# Nanobody variants against an adenosyltransferase domain protein

The target is S-adenosyl-l-methionine hydroxide adenosyltransferase C-terminal domain-containing protein.

Target sequence: MNGRWSSTKIWFALLLTASISGCAALKPEPKPLPAVITYISEEYLNVNTDLSEDRLAAVGITAGTSFASTYEGRTVKALLGTSYSDVERGEWIAQIEEDGNMQLAISFGHAAMELDCSVGDTLFVHPPK

Starting nanobody (VHH), numbered sequentially along the chain: QVQLVESGGGLVQAGGSLRLSCVVSGSISSRNLYGWYRQAPGKQRELVAAINSSGIIIYVDSVKGRFTISKDNAKKTVYLQMNSLKPEDTADYFCNLRLLGEVDLDVWGQGTQVTVSS

Predicted complex (target, then binder):
Amino acid sequence: MNGRWSSTKIWFALLLTASISGCAALKPEPKPLPAVITYISEEYLNVNTDLSEDRLAAVGITAGTSFASTYEGRTVKALLGTSYSDVERGEWIAQIEEDGNMQLAISFGHAAMELDCSVGDTLFVHPPK
Amino acid sequence: QVQLVESGGGLVQAGGSLRLSCVVSGSISSRNLYGWYRQAPGKQRELVAAINSSGIIIYVDSVKGRFTISKDNAKKTVYLQMNSLKPEDTADYFCNLRLLGEVDLDVWGQGTQVTVSS
């Protein structure tokens, strides 16, 4: 019986310095932006809102920004884009419509069906951290 | 726990009709989405029709005008009325229930076979 011993004692001199940071500035969480649903198309079931592009930009949501939106306790993550091809099939996208306001959609899907929402309901857009 | 049981499948000649039923047992959230899906041998499962608790209904183009989705909330049952059946409608038909909440929950039935002979 030949024994092969290959114990290698690796000394980890792990210096765990506990950094006692000074107080980081506490930033209040930005308030969610309300978006009232103004229109749902019968053919596409996209969800048009009254939330303007200017209000989105004021909280750091511009083209290419991903953000969370909530409705009735459910959260979806959408990309503010310029084309449905900006996301994969089945993913959520937001676009600015001719009226200057946000539309929420699912690429190759039916946003109002999935949200189970109606005109007059309010959804919330959460600024990115 | 939620369970779905489909029934109403079978063998039917082209041009015939079938009515599928999907009975739900268990607690159902007030916001929900029923779907009928189908899968032919060697194909991916595809949506056929859906209805949500707001009353929005969708159909895939190939069944518009021939199929009708409906529900009876008191019986916790969703239906698919299939008229003018074609051989290409031959598939396993599955009921889906999505319970909408902080985390969506999808529940699937075991399926019911529909065979349309020419």
């Amino acid at each position: 019986m030949n024994g092969r011993w290959s114990s290698t004692k690796i000394w980890f001199a792990l210096l765990l310095t506990a950094s006692i940071s000074g107080c980081a500035a506490l930033k209040p969480e930005p308030k969610p932006l309300p978006a009232v649903i103004t229109y749902i198309s019968e053919e596409y079931l996209n969800v048009n809102t009254d939330l303007s592009e200017d209000r989105l930009a004021a909280v750091g949501i511009t083209a290419g920004t991903s953000f969370a939106s909530t409705y009735e306790g459910r959260t979806v993550k959408a990309l503010l884009g310029t084309s449905y091809s900006d996301v994969e099939r089945g993913e959520w996208i937001a676009q600015i419509e001719e009226d200057g306001n946000m539309q929420l959609a699912i690429s190759f899907g039916h946003a109002a069906m999935e949200l189970d929402c109606s005109v007059g309901d309010t959804l919330f857009v959460h600024p990115p951290k | 726990q939620v369970q779905l049981v489909e029934s109403g499948g079978g063998l039917v000649q082209a041009g015939g009709s079938l009515r599928l039923s999907c009975v739900v047992s268990g607690s159902i959230s007030s916001r929900n989405l029923y779907g009928w899906y189908r899968q032919a041998p060697g194909k991916q499962r595809e949506l056929v029709a859906a209805i949500n608790s707001s009353g929005i209904i969708i159909y895939v183009d190939s069944v518009k005008g021939r199929f009708t989705i409906s529900k009876d909330n008191a019986k916790k049952t969703v239906y698919l009325q299939m008229n003018s059946l074609k051989p290409e409608d031959t598939a396993d038909y599955f009921c889906n229930l999505r319970l909408l909440g902080e985390v969506d929950l999808d529940v699937w039935g075991q399926g019911t076979q529909v065979t349309v002979s020419s």

All structures here are models, and their effects on binding are computed rather than measured.

## Variant 1: L to P at position 33

Swapping L to P at position 33, in CDR1, makes predicted binding far weaker than that of the starting design, the initial reference. L33 rests against target M113, whereas the variant has no reliable bound model. Proline may both reduce that nonpolar contact and distort the backbone.

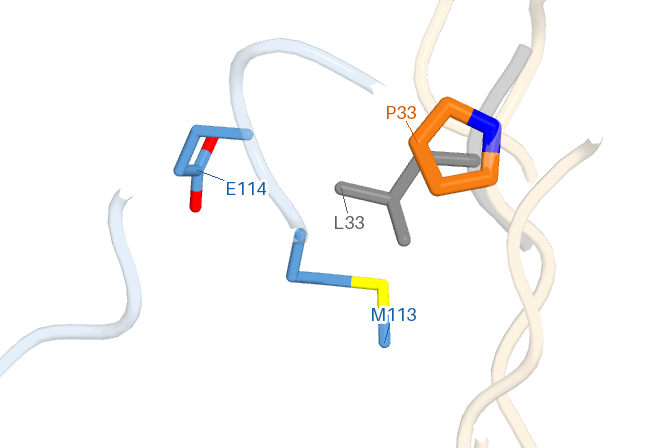
L to P at position 33 beside target M113 and E114, with the old side chain gray, the new one orange and target residues blue. Each close-up shows one of several predicted models, with close polar atoms joined by dashes; the discussion ignores those that don't recur across predictions.

## Variant 2: L to F at position 100, D to S at position 104

With two CDR3 swaps, L to F at position 100 and D to S at position 104, predicted affinity falls sharply. In the reference, L100 lies against target R74 and D116, and binder D104 forms a salt bridge with that arginine. The variant cannot be placed with confidence, and either the bulkier ring or the lost charge could be responsible.

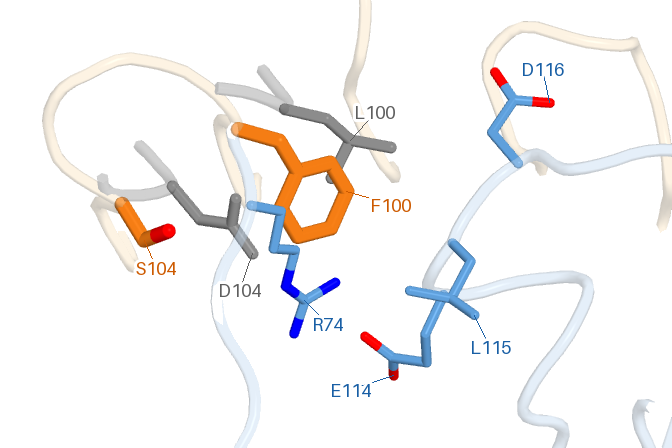
L to F at position 100 and D to S at position 104, near target R74 and D116.

## Variant 3: R to Q at position 31, I to P at position 56

Combining R to Q at position 31 (CDR1) with I to P at position 56 (CDR2) is predicted to be strongly deleterious. Binder R31 contacts target Y71 and E72 and pairs with the charge of D116, while binder I56 covers target L45, A112 and M113. No dependable complex emerges. Glutamine cannot keep the salt bridge and proline may bend CDR2, but their effects are not separated.

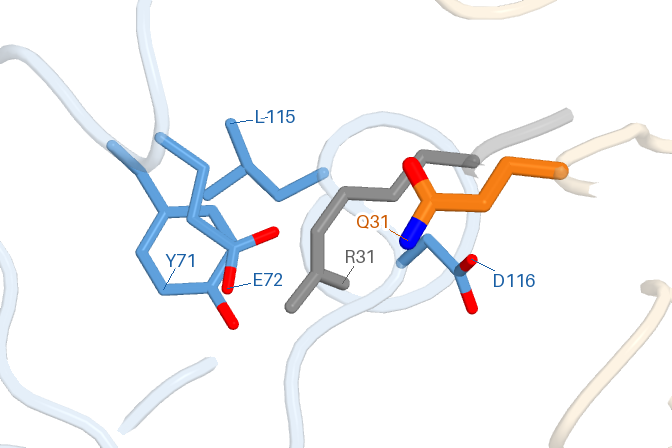
R to Q at position 31, near target Y71, E72 and D116.

## Variant 4: L to F at position 100, E to T at position 102

Computed binding goes down steeply with L to F at position 100 and E to T at position 102, both in CDR3. Binder E102 only grazes target G73, while binder L100 sits against target R74 and D116. The new contacts are uncertain. Phenylalanine, shared with variant 2, is the likelier cause, though it is not tested alone.

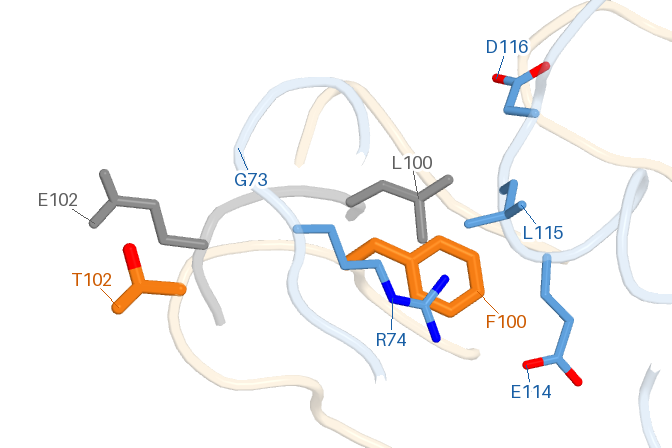
L to F at position 100 and E to T at position 102, near target G73, R74 and D116.

## Variant 5: E to L at position 102

On its own, E to L at position 102 is predicted to be neutral, and the reference stays. Leucine settles against target G73, which glutamate only brushes. Neither the negative charge nor the closer contact seems to matter much at this CDR3 position.

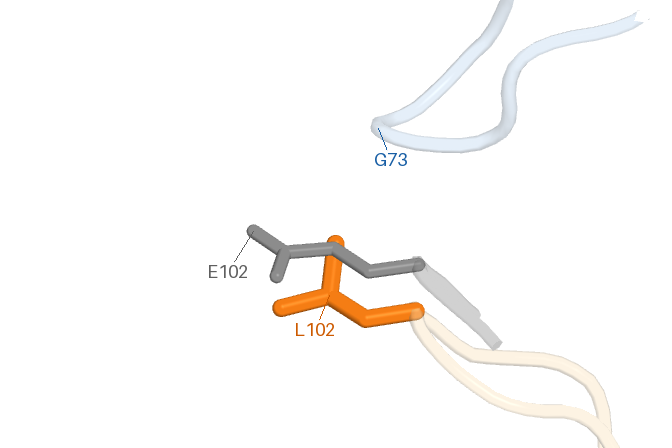
E to L at position 102, beside target G73.

## Variant 6: R to I at position 31, I to L at position 56

Predicted binding is much weaker after R to I at position 31 and I to L at position 56. The variant finds no convincing placement. Isoleucine cannot reproduce the arginine's hydrogen bond to target Y71 or its salt bridge to D116. That loss is a plausible cause, although leucine's different branching could also fit poorly against target L45, A112 and M113.

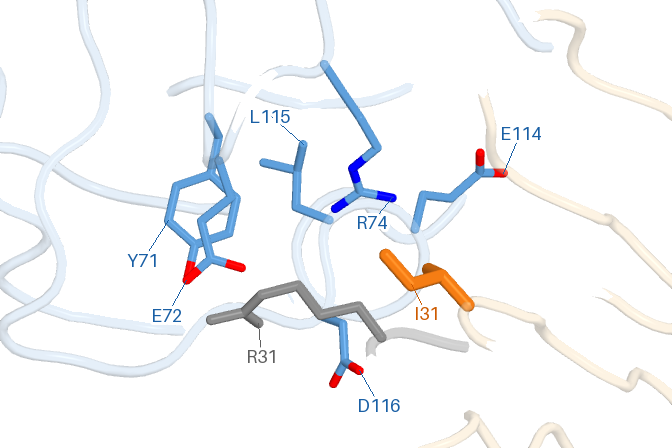
R to I at position 31, near target Y71, E72 and D116.

## Variant 7: R to P at position 31, S to Y at position 54

This variant pairs R to P at position 31 with S to Y at position 54, in CDR2, and predicted affinity falls a long way. Binder S54 hydrogen bonds to both the side chain and backbone of target D116, which binder R31 also engages. The variant's binding mode is unresolved. Tyrosine probably crowds this spot, while proline removes the complementary charge.

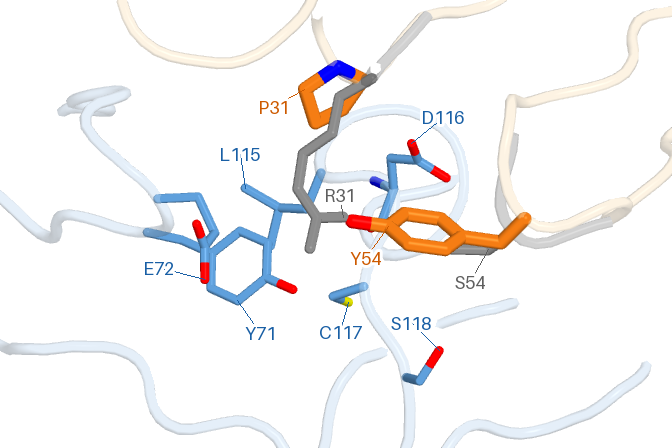
R to P at position 31 and S to Y at position 54, overlaid on the reference pose near target Y71, D116 and C117.

## Variant 8: N to Y at position 52, S to L at position 54

The CDR2 swaps N to Y at position 52 and S to L at position 54 are predicted to be highly deleterious together. Binder N52 hydrogen bonds to the backbone of target M113 and, like binder S54, to target D116. No trustworthy arrangement replaces these contacts, suggesting that larger, more hydrophobic side chains do not suit this polar network.

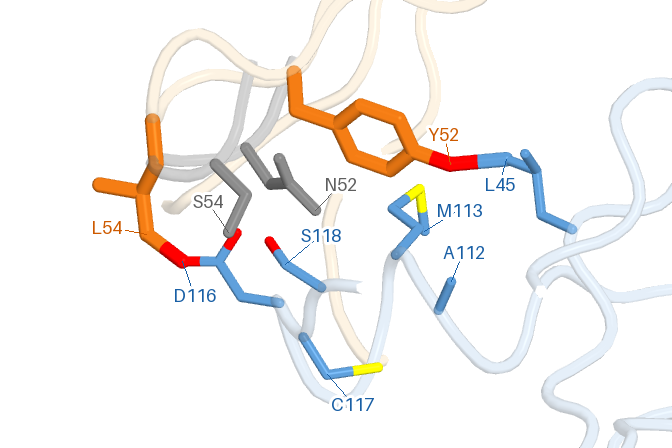
N to Y at position 52 and S to L at position 54, near target M113 and D116.

## Variant 9: I to N at position 56, G to D at position 101

Predicted affinity rises with I to N at position 56 (CDR2) and G to D at position 101 (CDR3), and both swaps enter the reference. Where isoleucine offers only packing, N56 hydrogen bonds to the backbone of target A112 and C117 while still touching M113. Binder G101 skims target R74, and its replacement has no lasting contact.

Elsewhere, binder R31 stops packing against target Y71, and binder D104 loses its salt bridge to target R74. The new hydrogen bonds may outweigh these losses, but neither swap can be credited alone.

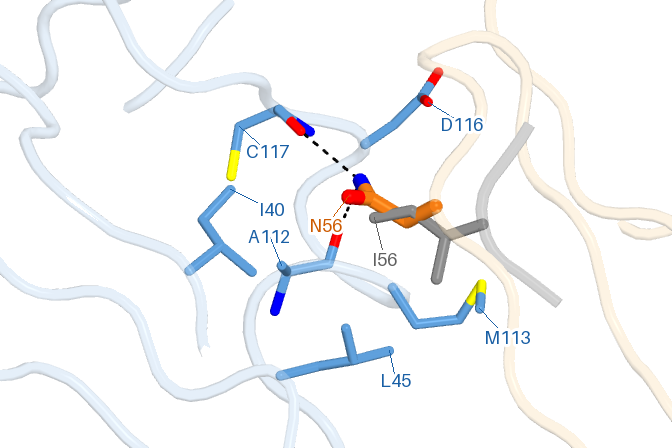
I to N at position 56, near target L45, A112, M113 and C117.

## Variant 10: A to W at position 50

Against the new reference, A to W at position 50, in CDR2, sends computed binding down. Both side chains touch target M113, so the contacts do not explain the drop. Tryptophan may simply be too large here.

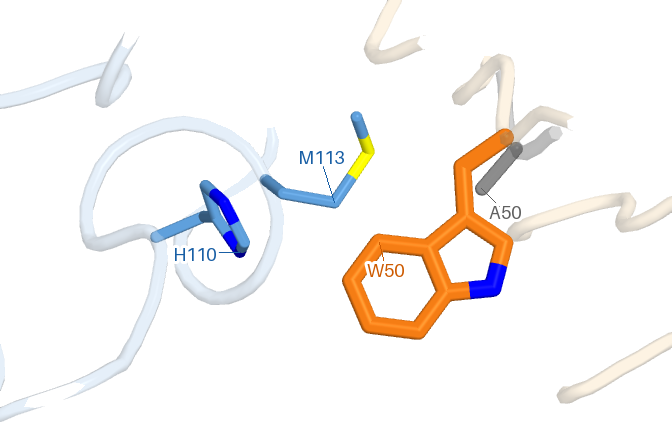
A to W at position 50, beside target H110 and M113.

## Variant 11: L to E at position 33, S to E at position 53

Introducing L to E at position 33 (CDR1) and S to E at position 53 (CDR2) leaves predicted binding far weaker. Binder L33 meets target M113, and binder S53 hydrogen bonds to target D116. The variant yields no reliable complex. One glutamate would face a nonpolar side chain and the other a like charge, and either could be costly.

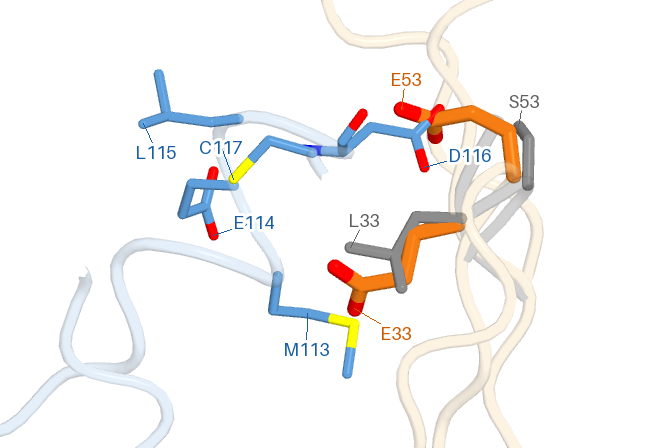
L to E at position 33 and S to E at position 53, overlaid on the reference pose near target M113, E114 and D116.

## Variant 12: I to L at position 58, L to D at position 100

With I to L at position 58 (CDR2) and L to D at position 100 (CDR3), computed binding goes down sharply. L58 keeps contact with target H110 but loses M113, and binder D100 gives up leucine's contact with target D116.

Binder R98 loses its salt bridge to target E114, along with an unfavorable approach to R74. Binder R31 gains a salt bridge to target E72 and packing against D116, but nears the positive R74. Aspartate may be repelled by this acidic patch, though the lost methionine contact could also contribute.

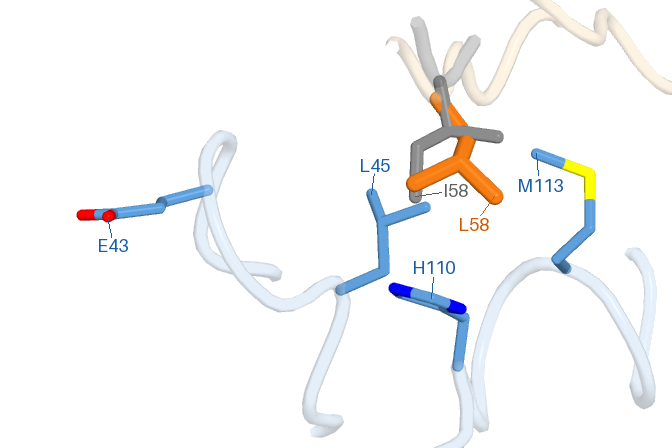
I to L at position 58, near target L45, H110 and M113.

## Variant 13: N to E at position 52, S to H at position 53

Predicted affinity falls steeply when CDR2 takes N to E at position 52 and S to H at position 53. In the reference, N52 hydrogen bonds to the backbone of target A112 and M113, and both binder residues bond to target D116. The variant's placement is uncertain. Glutamate may repel that aspartate, and histidine may not fit where serine does.

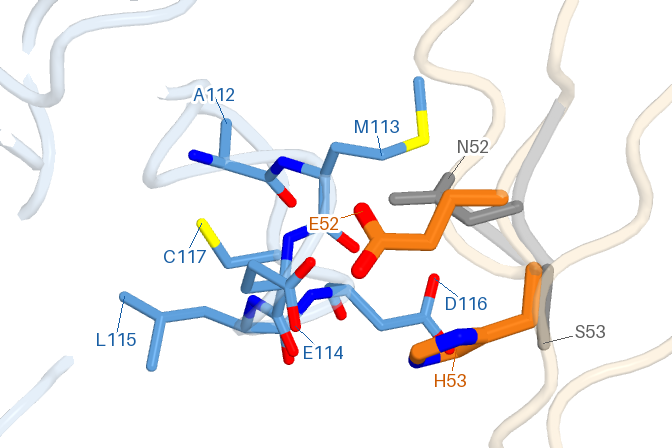
N to E at position 52 and S to H at position 53, overlaid on the reference pose near target A112, M113 and D116.

## Variant 14: L to I at position 33

The CDR1 swap L to I at position 33 is predicted to be beneficial and joins the reference. Both residues lie against target M113, and binder N52 loses its hydrogen bond to target D116, so the contacts offer no clear explanation. Isoleucine's shape may suit the methionine better.

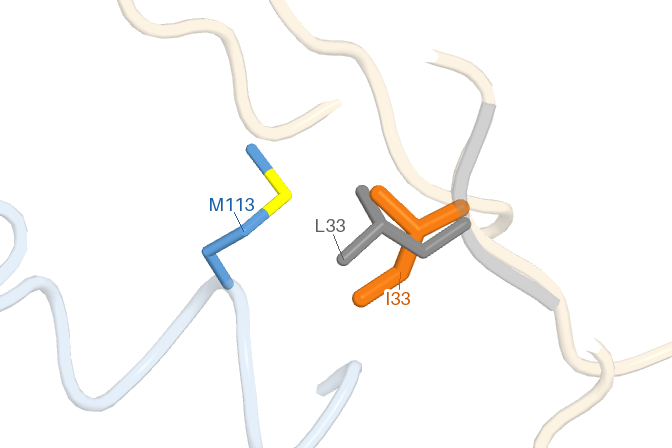
L to I at position 33, beside target M113.

## Variant 15: L to R at position 100

Predicted binding is weaker with L to R at position 100, in CDR3, so the reference is kept. Arginine trades leucine's packing against target D116 for a salt bridge to E114 and a hydrogen bond to its backbone. It also comes close to target R74, and that repulsion, together with the lost packing, may outweigh the new bonds.

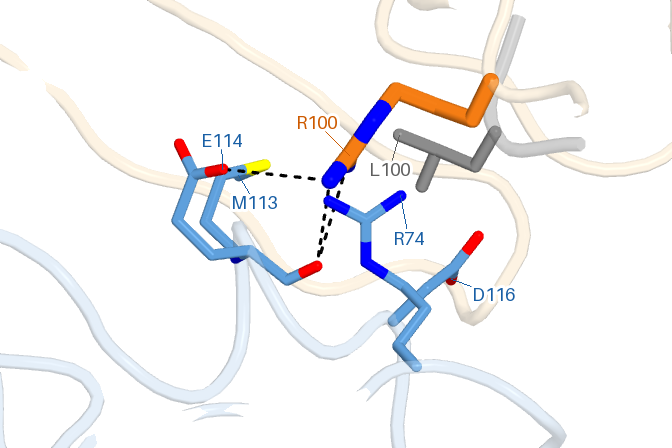
L to R at position 100, near target R74, E114 and D116.

## What the predictions favor

The best design is variant 14, carrying L to I at position 33, I to N at position 56 and G to D at position 101. Its predicted binding is far stronger than the starting design's, and its interface is modelled with confidence.

Final sequence: QVQLVESGGGLVQAGGSLRLSCVVSGSISSRNIYGWYRQAPGKQRELVAAINSSGNIIYVDSVKGRFTISKDNAKKTVYLQMNSLKPEDTADYFCNLRLLDEVDLDVWGQGTQVTVSS

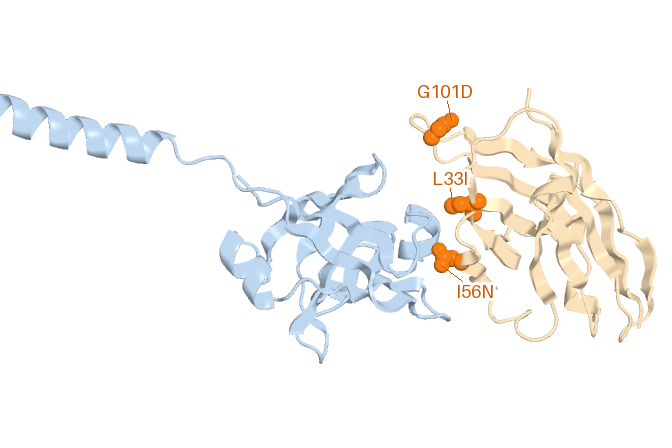
The final complex, with the target pale blue, the binder pale orange and side chains that differ from the start as orange spheres.

The modelled interface centers on target M113 and D116. Around the methionine, the predictions favor modestly sized nonpolar side chains: binder I33, A50 and I58. Around the aspartate, they favor the binder's small polar N52, S53 and S54, with a positive R31 and an aliphatic L100. Binder R98 and framework K64 add salt bridges to target E114 and E43, respectively.

Binder N56 is favored in combination with D101. In the final model it rests against target L45 and A112 without its earlier hydrogen bonds, so those bonds are a tentative explanation. Binder position 102 tolerates leucine without predicted gain.

Single swaps argue against proline at binder position 33, tryptophan at 50 and arginine at 100. Paired swaps, less conclusively, argue against removing R31, placing bulky or acidic residues at 52 to 54, or using phenylalanine or aspartate at 100. Overall, the predictions favor keeping the polar network around target D116 and making similarly sized swaps around M113.